# Reshaping a nanobody against a head-tail adaptor protein

Our target is a bacterial head-tail adaptor protein: MSAGGFRRRVDIYAQVRIDDGAGGYSEGWSLMDTRWGRLINLTARDRIEAMGRQLEVSARLRFRWRDDFPFPALLRIDGSYMLSVGPPVDIGDRRRYLEYDVRSIKEPVAILDPTPTATPQPTPTATE

We begin with this nanobody: QVQLQESGGGLVQAGGSLRVSCAASGRTSSIFLIAWFRQAPGKEREFLAAMLPGGSTRYGDSVRGRFTISRDYAKNSVDLQLDGLRPEDTAVYYCAALLEEVVSTRPEKYDYWGQGTQVTVSS

Computed backbone of the complex, before any changes:
Amino acid sequence: MSAGGFRRRVDIYAQVRIDDGAGGYSEGWSLMDTRWGRLINLTARDRIEAMGRQLEVSARLRFRWRDDFPFPALLRIDGSYMLSVGPPVDIGDRRRYLEYDVRSIKEPVAILDPTPTATPQPTPTATE
Amino acid sequence: QVQLQESGGGLVQAGGSLRVSCAASGRTSSIFLIAWFRQAPGKEREFLAAMLPGGSTRYGDSVRGRFTISRDYAKNSVDLQLDGLRPEDTAVYYCAALLEEVVSTRPEKYDYWGQGTQVTVSS
């Protein structure tokens, strides 16, 4: 693996409850963090395995390992939304990489506004 | 058990800017979110903006694009930058804390309130 493989800017949202004003709650998505990630296409074997488990998986999304990644997670890349399929997985239990299986979805209804930023920050791997 | 203190209010000319700050003390680890409200004379308290854990924000429709909520780590405060101020923005601005893990714009859901800071916008 090279440091240059993490080239996709990914917005990571956690699920939150939103007061509906009528004594109940609805589900929404709150931006947790924005990180560099790697979008990994599924192999033919991967797709067959996912279909055999009746899981709708479109891709995998890999990040450097951290212990605070949410589940369920909504992941946004270049204006497209993906929903986590199962909890994130520590690849090989080495605490180096964390992966989500994801599926593409339509834009969710209740995304909270992101934190305003004046200047985009380059990632630690911006020169890659 | 949570105390909130607003600061930064004052008199400003229309079109001007002002930054109000909310400092929290006491059992601050119990706070789920901090929000700003305002109350003009004769009106109900109006939700302006909220800062969630993780940095997500929510804005009221009337102030979207003009007001910006942020965290000032140097002052350990939640601030509201008020830009493009108009005379109708004249109000007492309140900081409030919500302990329940829910996002709400309703004032009655909030557990602790500051004493407020006056913002007056002259034409």

The site combines a target strand carrying Arg17, Ile18 and Asp19, a neighbouring stretch around Ser30, and a loop from Asp113 to Pro116. The nanobody's CDR3 lies along the strand, with Val103 hydrogen-bonding backbone to backbone, and Glu100 and Arg106 forming salt bridges to the target's Arg17 and Asp19. CDR2 meets Ser30 and the loop. Numbering runs sequentially along each chain, without an antibody scheme.

All the structures and binding outcomes here are computational estimates, and none has been measured. Each variant is built from, and compared with, the best nanobody so far, which we call the working design.

## Glutamate 101 to leucine, valine 102 to isoleucine

In CDR3, we change glutamate 101 to leucine and valine 102 to isoleucine, and predicted binding is greatly improved. Glu101 only grazes the target's Arg17, whereas Leu101 bonds to its backbone and rests against Val16. Ile102 keeps Arg17 but gives up valine's contacts with Ile18, Asp19 and Tyr25.

The nanobody shifts, bringing its Phe32 and Pro53 onto the target's Met32 while losing some CDR2 hydrogen bonds. A nonpolar side chain plausibly suits Val16 better than a carboxylate does, though we cannot separate the changes. Both are carried forward.

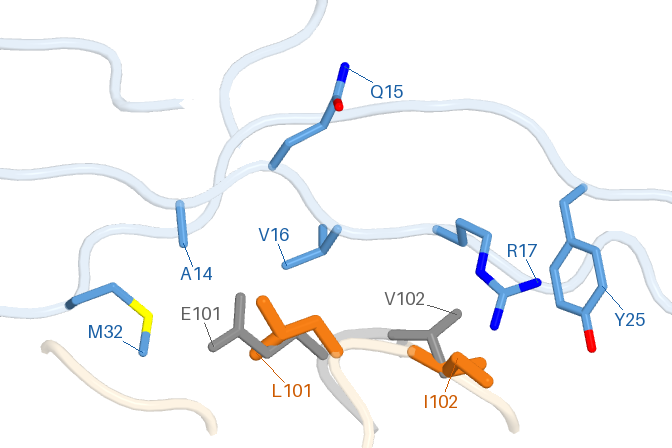
Leu101 and Ile102 appear with the target's Val16, Arg17 and Tyr25, with old side chains gray, new ones orange and target residues blue. Throughout, dashed lines are the polar contacts of just the one model drawn; the text counts only contacts that most of the models share.

## Glycine 54 to tryptophan, serine 56 to glutamate, lysine 109 to methionine

This variant takes glycine 54 to tryptophan and serine 56 to glutamate in CDR2, and lysine 109 to methionine in CDR3. It ranks far lower. The nanobody sits differently, with Trp54 against the target's Phe71, Pro72 and Val85, and Lys109's hydrogen bond to Tyr25 is gone. Perhaps an indole cannot fit where glycine lies, beside the target's Leu31 and Met32.

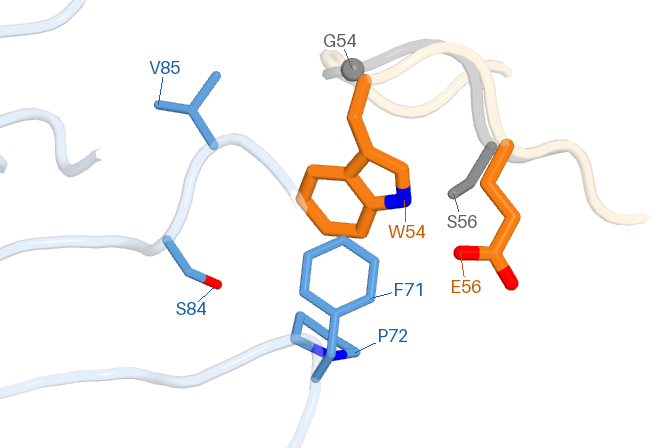
Trp54 and Glu56 are shown with the target's Phe71, Pro72 and Val85, the old binder overlaid on the new pose.

## Phenylalanine 32 to leucine, glutamate 100 to lysine

With phenylalanine 32 to leucine in CDR1 and glutamate 100 to lysine in CDR3, computed binding goes down sharply. No reliable pose emerges, so we reason from the old contacts. Phe32 covers the target's Val16, Ser30 and Met32, which leucine may fill less well, and lysine would replace a salt bridge to Arg17 with like charges.

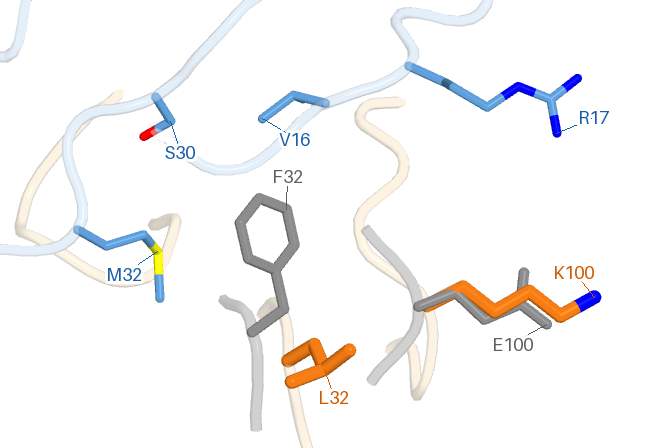
The changes to Leu32 and Lys100 are drawn with the target's Val16, Arg17, Ser30 and Met32.

## Leucine 52 to tryptophan, tyrosine 59 to tryptophan

Changing leucine 52 and tyrosine 59 to tryptophan, both in CDR2, makes the nanobody much less likely to bind, by the model. In the working design, Leu52 brushes the target's Ser30 and Leu112, and Tyr59 has no consistent partner. The variant cannot be placed with confidence; the larger rings might crowd the loop.

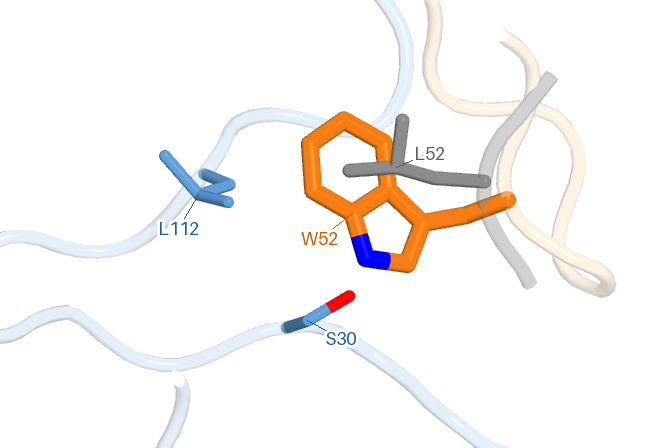
Trp52, overlaid on the earlier pose, appears with the target's Ser30 and Leu112.

## Leucine 52 to arginine, threonine 57 to isoleucine, leucine 101 to tryptophan

Here leucine 52 goes to arginine, threonine 57 to isoleucine and leucine 101 to tryptophan. Predicted binding is greatly reduced. In CDR2, Arg52 and Ile57 make only glancing contacts. Trp101 keeps the backbone bond to the target's Arg17 but leans on Ala14 instead of Val16, and the nanobody's Phe32 loses Met32. Disturbed packing on that nonpolar patch may be the cost.

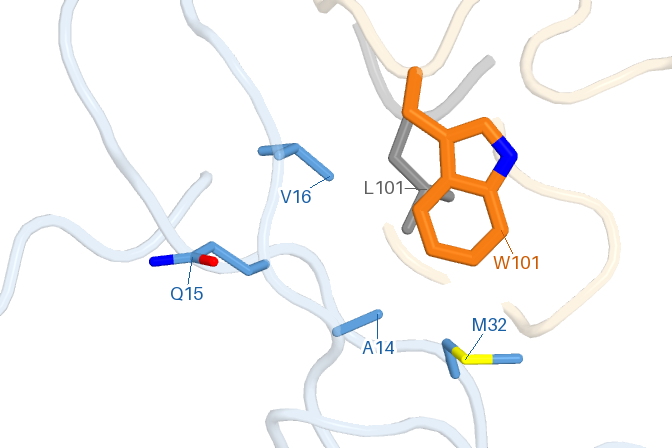
The change to Trp101 is shown with the target's Ala14, Val16 and Met32.

## Leucine 52 to tyrosine, glycine 54 to aspartate, glycine 55 to proline

Within CDR2, leucine 52 to tyrosine, glycine 54 to aspartate and glycine 55 to proline are together expected to reduce affinity severely. The old residues touch the target only lightly, and the new pose is uncertain, so contacts explain little. The loop may need backbone angles that glycine adopts easily.

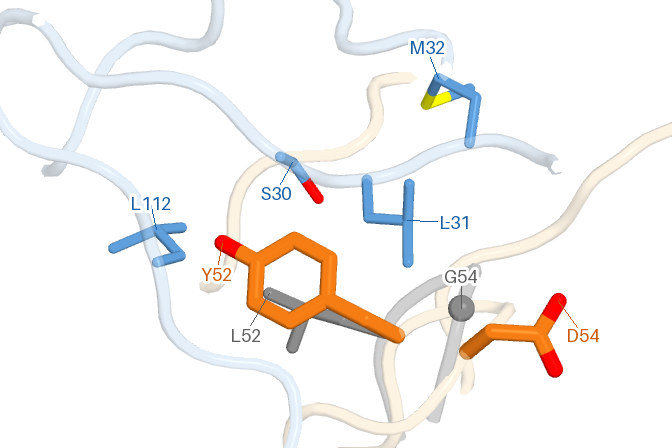
Tyr52 and Asp54, placed on the earlier pose, appear with the target's Ser30, Leu31, Met32 and Leu112.

## Glycine 55 to phenylalanine, leucine 101 to tryptophan, isoleucine 102 to arginine

Now we take glycine 55 to phenylalanine, leucine 101 to tryptophan and isoleucine 102 to arginine. The variant ranks far lower and has no dependable pose. Leu101 and Ile102 normally lie against the target's Val16 and Arg17, so added bulk and a positive charge beside Arg17 could both interfere.

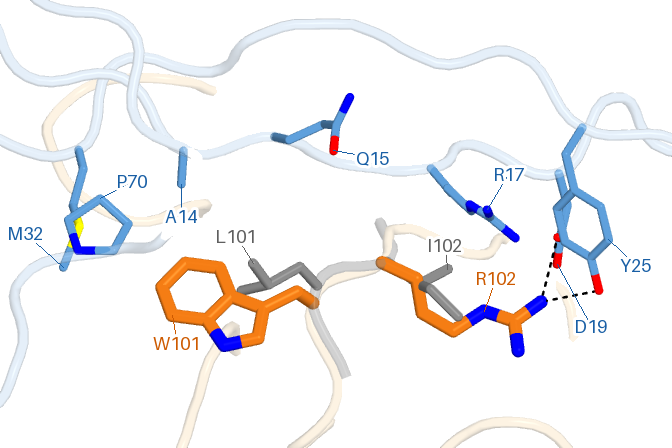
The changes to Trp101 and Arg102 are drawn with the target's Ala14, Arg17, Asp19 and Tyr25.

## Leucine 52 to tyrosine, leucine 101 to tryptophan

Pairing leucine 52 to tyrosine with leucine 101 to tryptophan sends computed binding far down. Tyr52 just reaches the target's Ser30. Trp101 spreads over Ala14, Val16 and Met32, and its CDR3 neighbours gain contacts too, yet the nanobody's Phe32 again loses Met32. Tryptophan may be competing with Phe32, a reminder that extra contact need not mean a better fit.

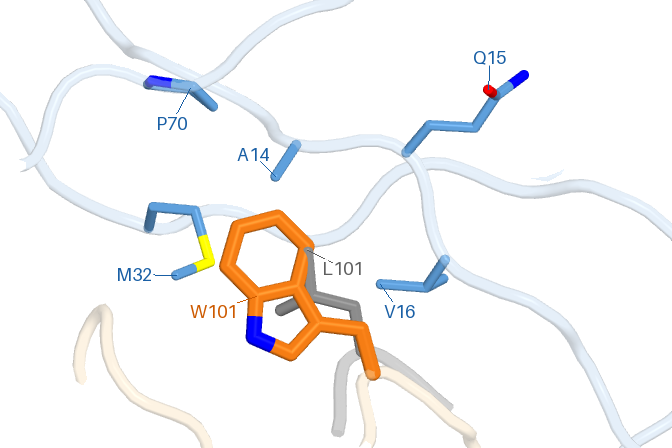
The new Trp101 appears with the target's Ala14, Val16, Met32 and Pro70.

## Glycine 55 to methionine, serine 56 to tryptophan

When CDR2 takes glycine 55 to methionine and serine 56 to tryptophan, predicted binding is reduced. Trp56 lies against the target's Leu112, Asp113 and Pro114, which serine only skims, while Met55 finds no lasting partner. The added packing does not explain the drop; losing the glycine or shifting the pose might.

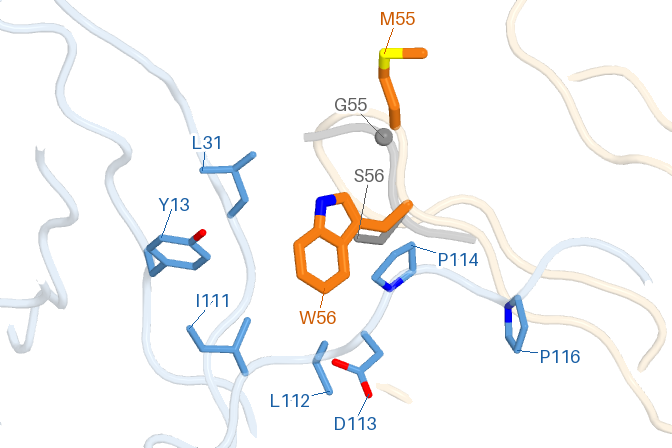
The changes to Met55 and Trp56 are shown with the target's Leu112, Asp113 and Pro114.

## Proline 53 to asparagine, tyrosine 59 to valine, leucine 101 to phenylalanine

Proline 53 to asparagine, tyrosine 59 to valine and leucine 101 to phenylalanine give a variant that ranks lower. In CDR2, Asn53 retains the target's Met32 and position 59 stays disengaged. Phe101 keeps leucine's contacts and adds Ala14. The pose shifts, but the contacts offer no clear cause.

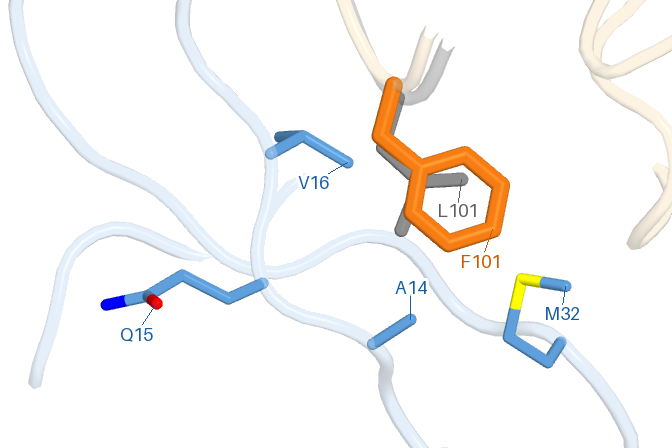
The new Phe101 is drawn with the target's Ala14, Val16 and Met32.

## Threonine 105 to lysine, lysine 109 to tyrosine

In CDR3, threonine 105 to lysine and lysine 109 to tyrosine are expected to enhance affinity. Neither residue at 105 holds a contact with the target. Tyr109 preserves the hydrogen bond to the target's Tyr25 and adds packing against it, and the nanobody's Ile102 now reaches Tyr25 too. A ring bearing a hydroxyl seems well suited to this partner, although Lys105 could contribute indirectly. Both changes join the working design.

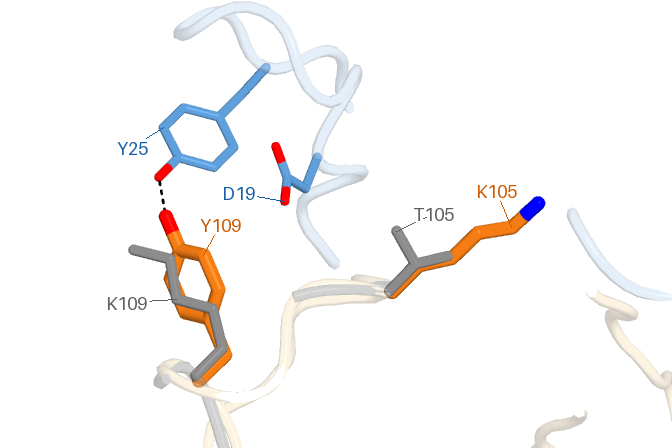
Lys105 and Tyr109 appear with the target's Asp19 and Tyr25, the old binder overlaid on the new pose.

## Arginine 27 to tyrosine, valine 103 to asparagine

We change arginine 27 to tyrosine in CDR1 and valine 103 to asparagine in CDR3, and computed binding falls steeply, with no trustworthy pose. Arg27 has no regular contact to lose, but Val103 bonds to the backbone of the target's Arg17 and Asp19. Valine favors an extended strand much more than asparagine does, so the side chain may matter even for backbone bonds.

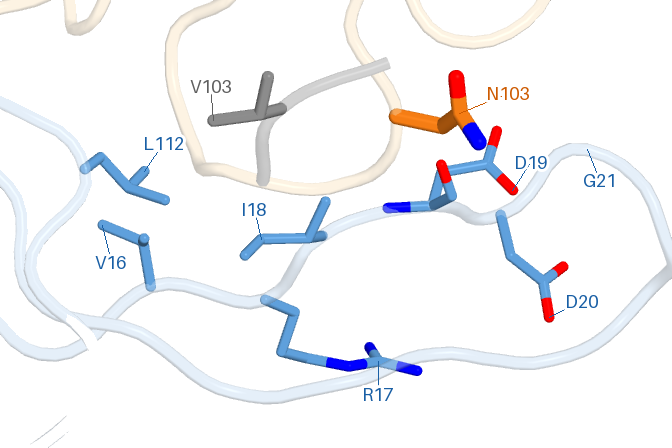
Asn103, set onto the earlier pose, is shown with the target's Arg17, Ile18 and Asp19.

## Arginine 58 to glycine, serine 104 to alanine, tyrosine 109 to tryptophan

With arginine 58 to glycine, serine 104 to alanine and tyrosine 109 to tryptophan, the model finds binding much less likely and settles on no pose. CDR2's Arg58 only grazes the target's Leu112. In CDR3, Ser104 and Tyr109 hydrogen-bond to the target's Asp19 and Tyr25, so removing their hydroxyls is a plausible cost.

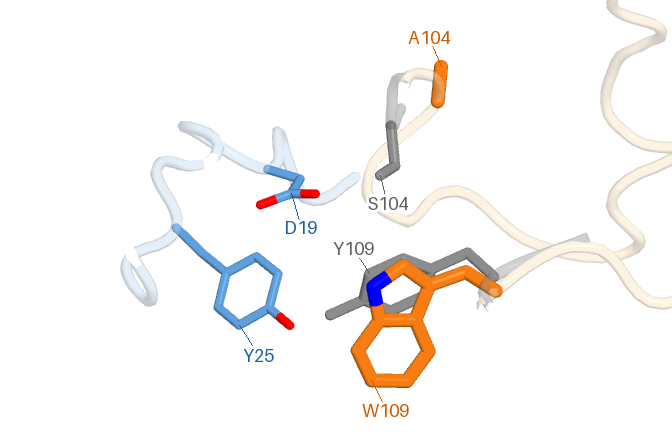
Ala104 and Trp109, overlaid on the earlier pose, appear with the target's Asp19 and Tyr25.

## Phenylalanine 32 to alanine, glycine 54 to tyrosine, serine 56 to isoleucine

This variant combines phenylalanine 32 to alanine, glycine 54 to tyrosine and serine 56 to isoleucine, and it ranks far lower. Ala32 leaves the target's Val16, Ser30 and Met32, and the backbone bond that Gly54 now makes to Leu31 disappears. The nanobody adopts another pose, with Tyr54 on Met32 and Ile56 on Val16 and Ser30, among other contacts. CDR2 seems to be a poor substitute for Phe32 on this patch.

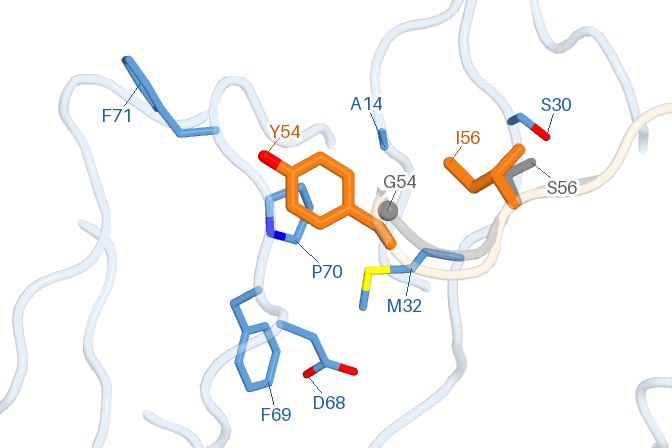
Tyr54 and Ile56 are drawn with the target's Ala14, Ser30, Met32 and Pro70, the old binder overlaid on the new pose.

## Leucine 52 to phenylalanine, serine 104 to tyrosine

After leucine 52 to phenylalanine and serine 104 to tyrosine, predicted binding is greatly reduced and the pose is unresolved. In the working design, Leu52 rests on the target's Leu112 and Ser104 bonds to Asp19. Tyrosine also has a hydroxyl, but probably holds it too far out to take serine's place.

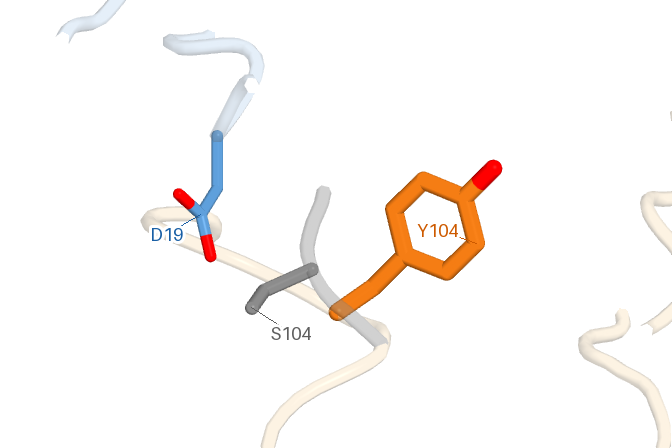
Tyr104, placed on the earlier pose, is shown with the target's Asp19.

## Leucine 33 to alanine, proline 53 to lysine, serine 56 to tyrosine

We take leucine 33 to alanine in CDR1, with proline 53 to lysine and serine 56 to tyrosine in CDR2. Computed binding goes up. Position 33 has no stable target contact either way, and Lys53 loosens proline's contact with the target's Met32. Tyr56 lies against Leu112 and Asp113, where serine meets Pro114.

As the pose shifts, the nanobody's Gly55 and Thr57 gain hydrogen bonds to the target's Thr115. CDR2 may simply sit better along that loop, though no single change can claim the credit. All three are kept.

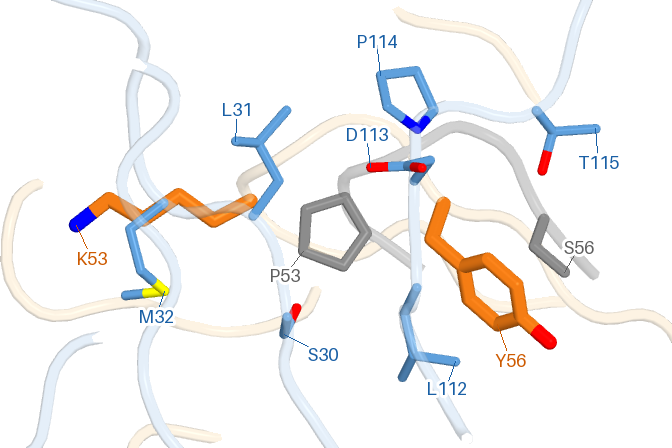
The changes to Lys53 and Tyr56 appear with the target's Leu31, Met32, Leu112 and Asp113.

## What this target wants

That last variant is the best overall, ranking far above the start with a confidently predicted interface: QVQLQESGGGLVQAGGSLRVSCAASGRTSSIFAIAWFRQAPGKEREFLAAMLKGGYTRYGDSVRGRFTISRDYAKNSVDLQLDGLRPEDTAVYYCAALLELIVSKRPEYYDYWGQGTQVTVSS

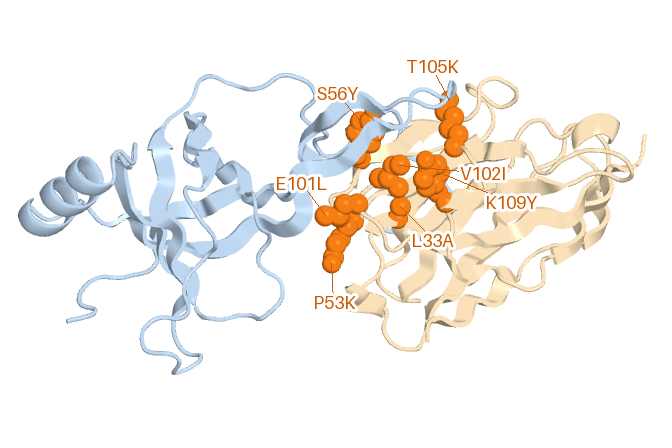
The whole final complex shows the target in pale blue, the nanobody in pale orange, and side chains that differ from the start as orange spheres.

The predictions favor a CDR3 that pairs with the target's backbone at Arg17 and Asp19, using medium-sized aliphatic residues: Leu101, Ile102 and Val103. Around them, they favor an acid at 100 for the target's Arg17, and a small hydroxyl at 104 and a base at 106 for Asp19. The nanobody's Phe32 supplies a ring for the target's Val16 and Met32. Tyr109 arrives in a favored variant, though its contact with the target's Tyr25 is not among those of the final interface.

In CDR2, the favored arrangement keeps glycines at 54 and 55 for backbone bonds to the target's Leu31 and Thr115, with tyrosine at 56 and threonine at 57 along the target's loop.

The predictions disfavor variants with aromatics at 101, larger residues at 52, replacements for those glycines, a smaller side chain at 32, positive charge at 100 or 102, or the loss of Val103 or Ser104. Because every variant carries several changes, these are patterns across combinations, and no position has been tested alone.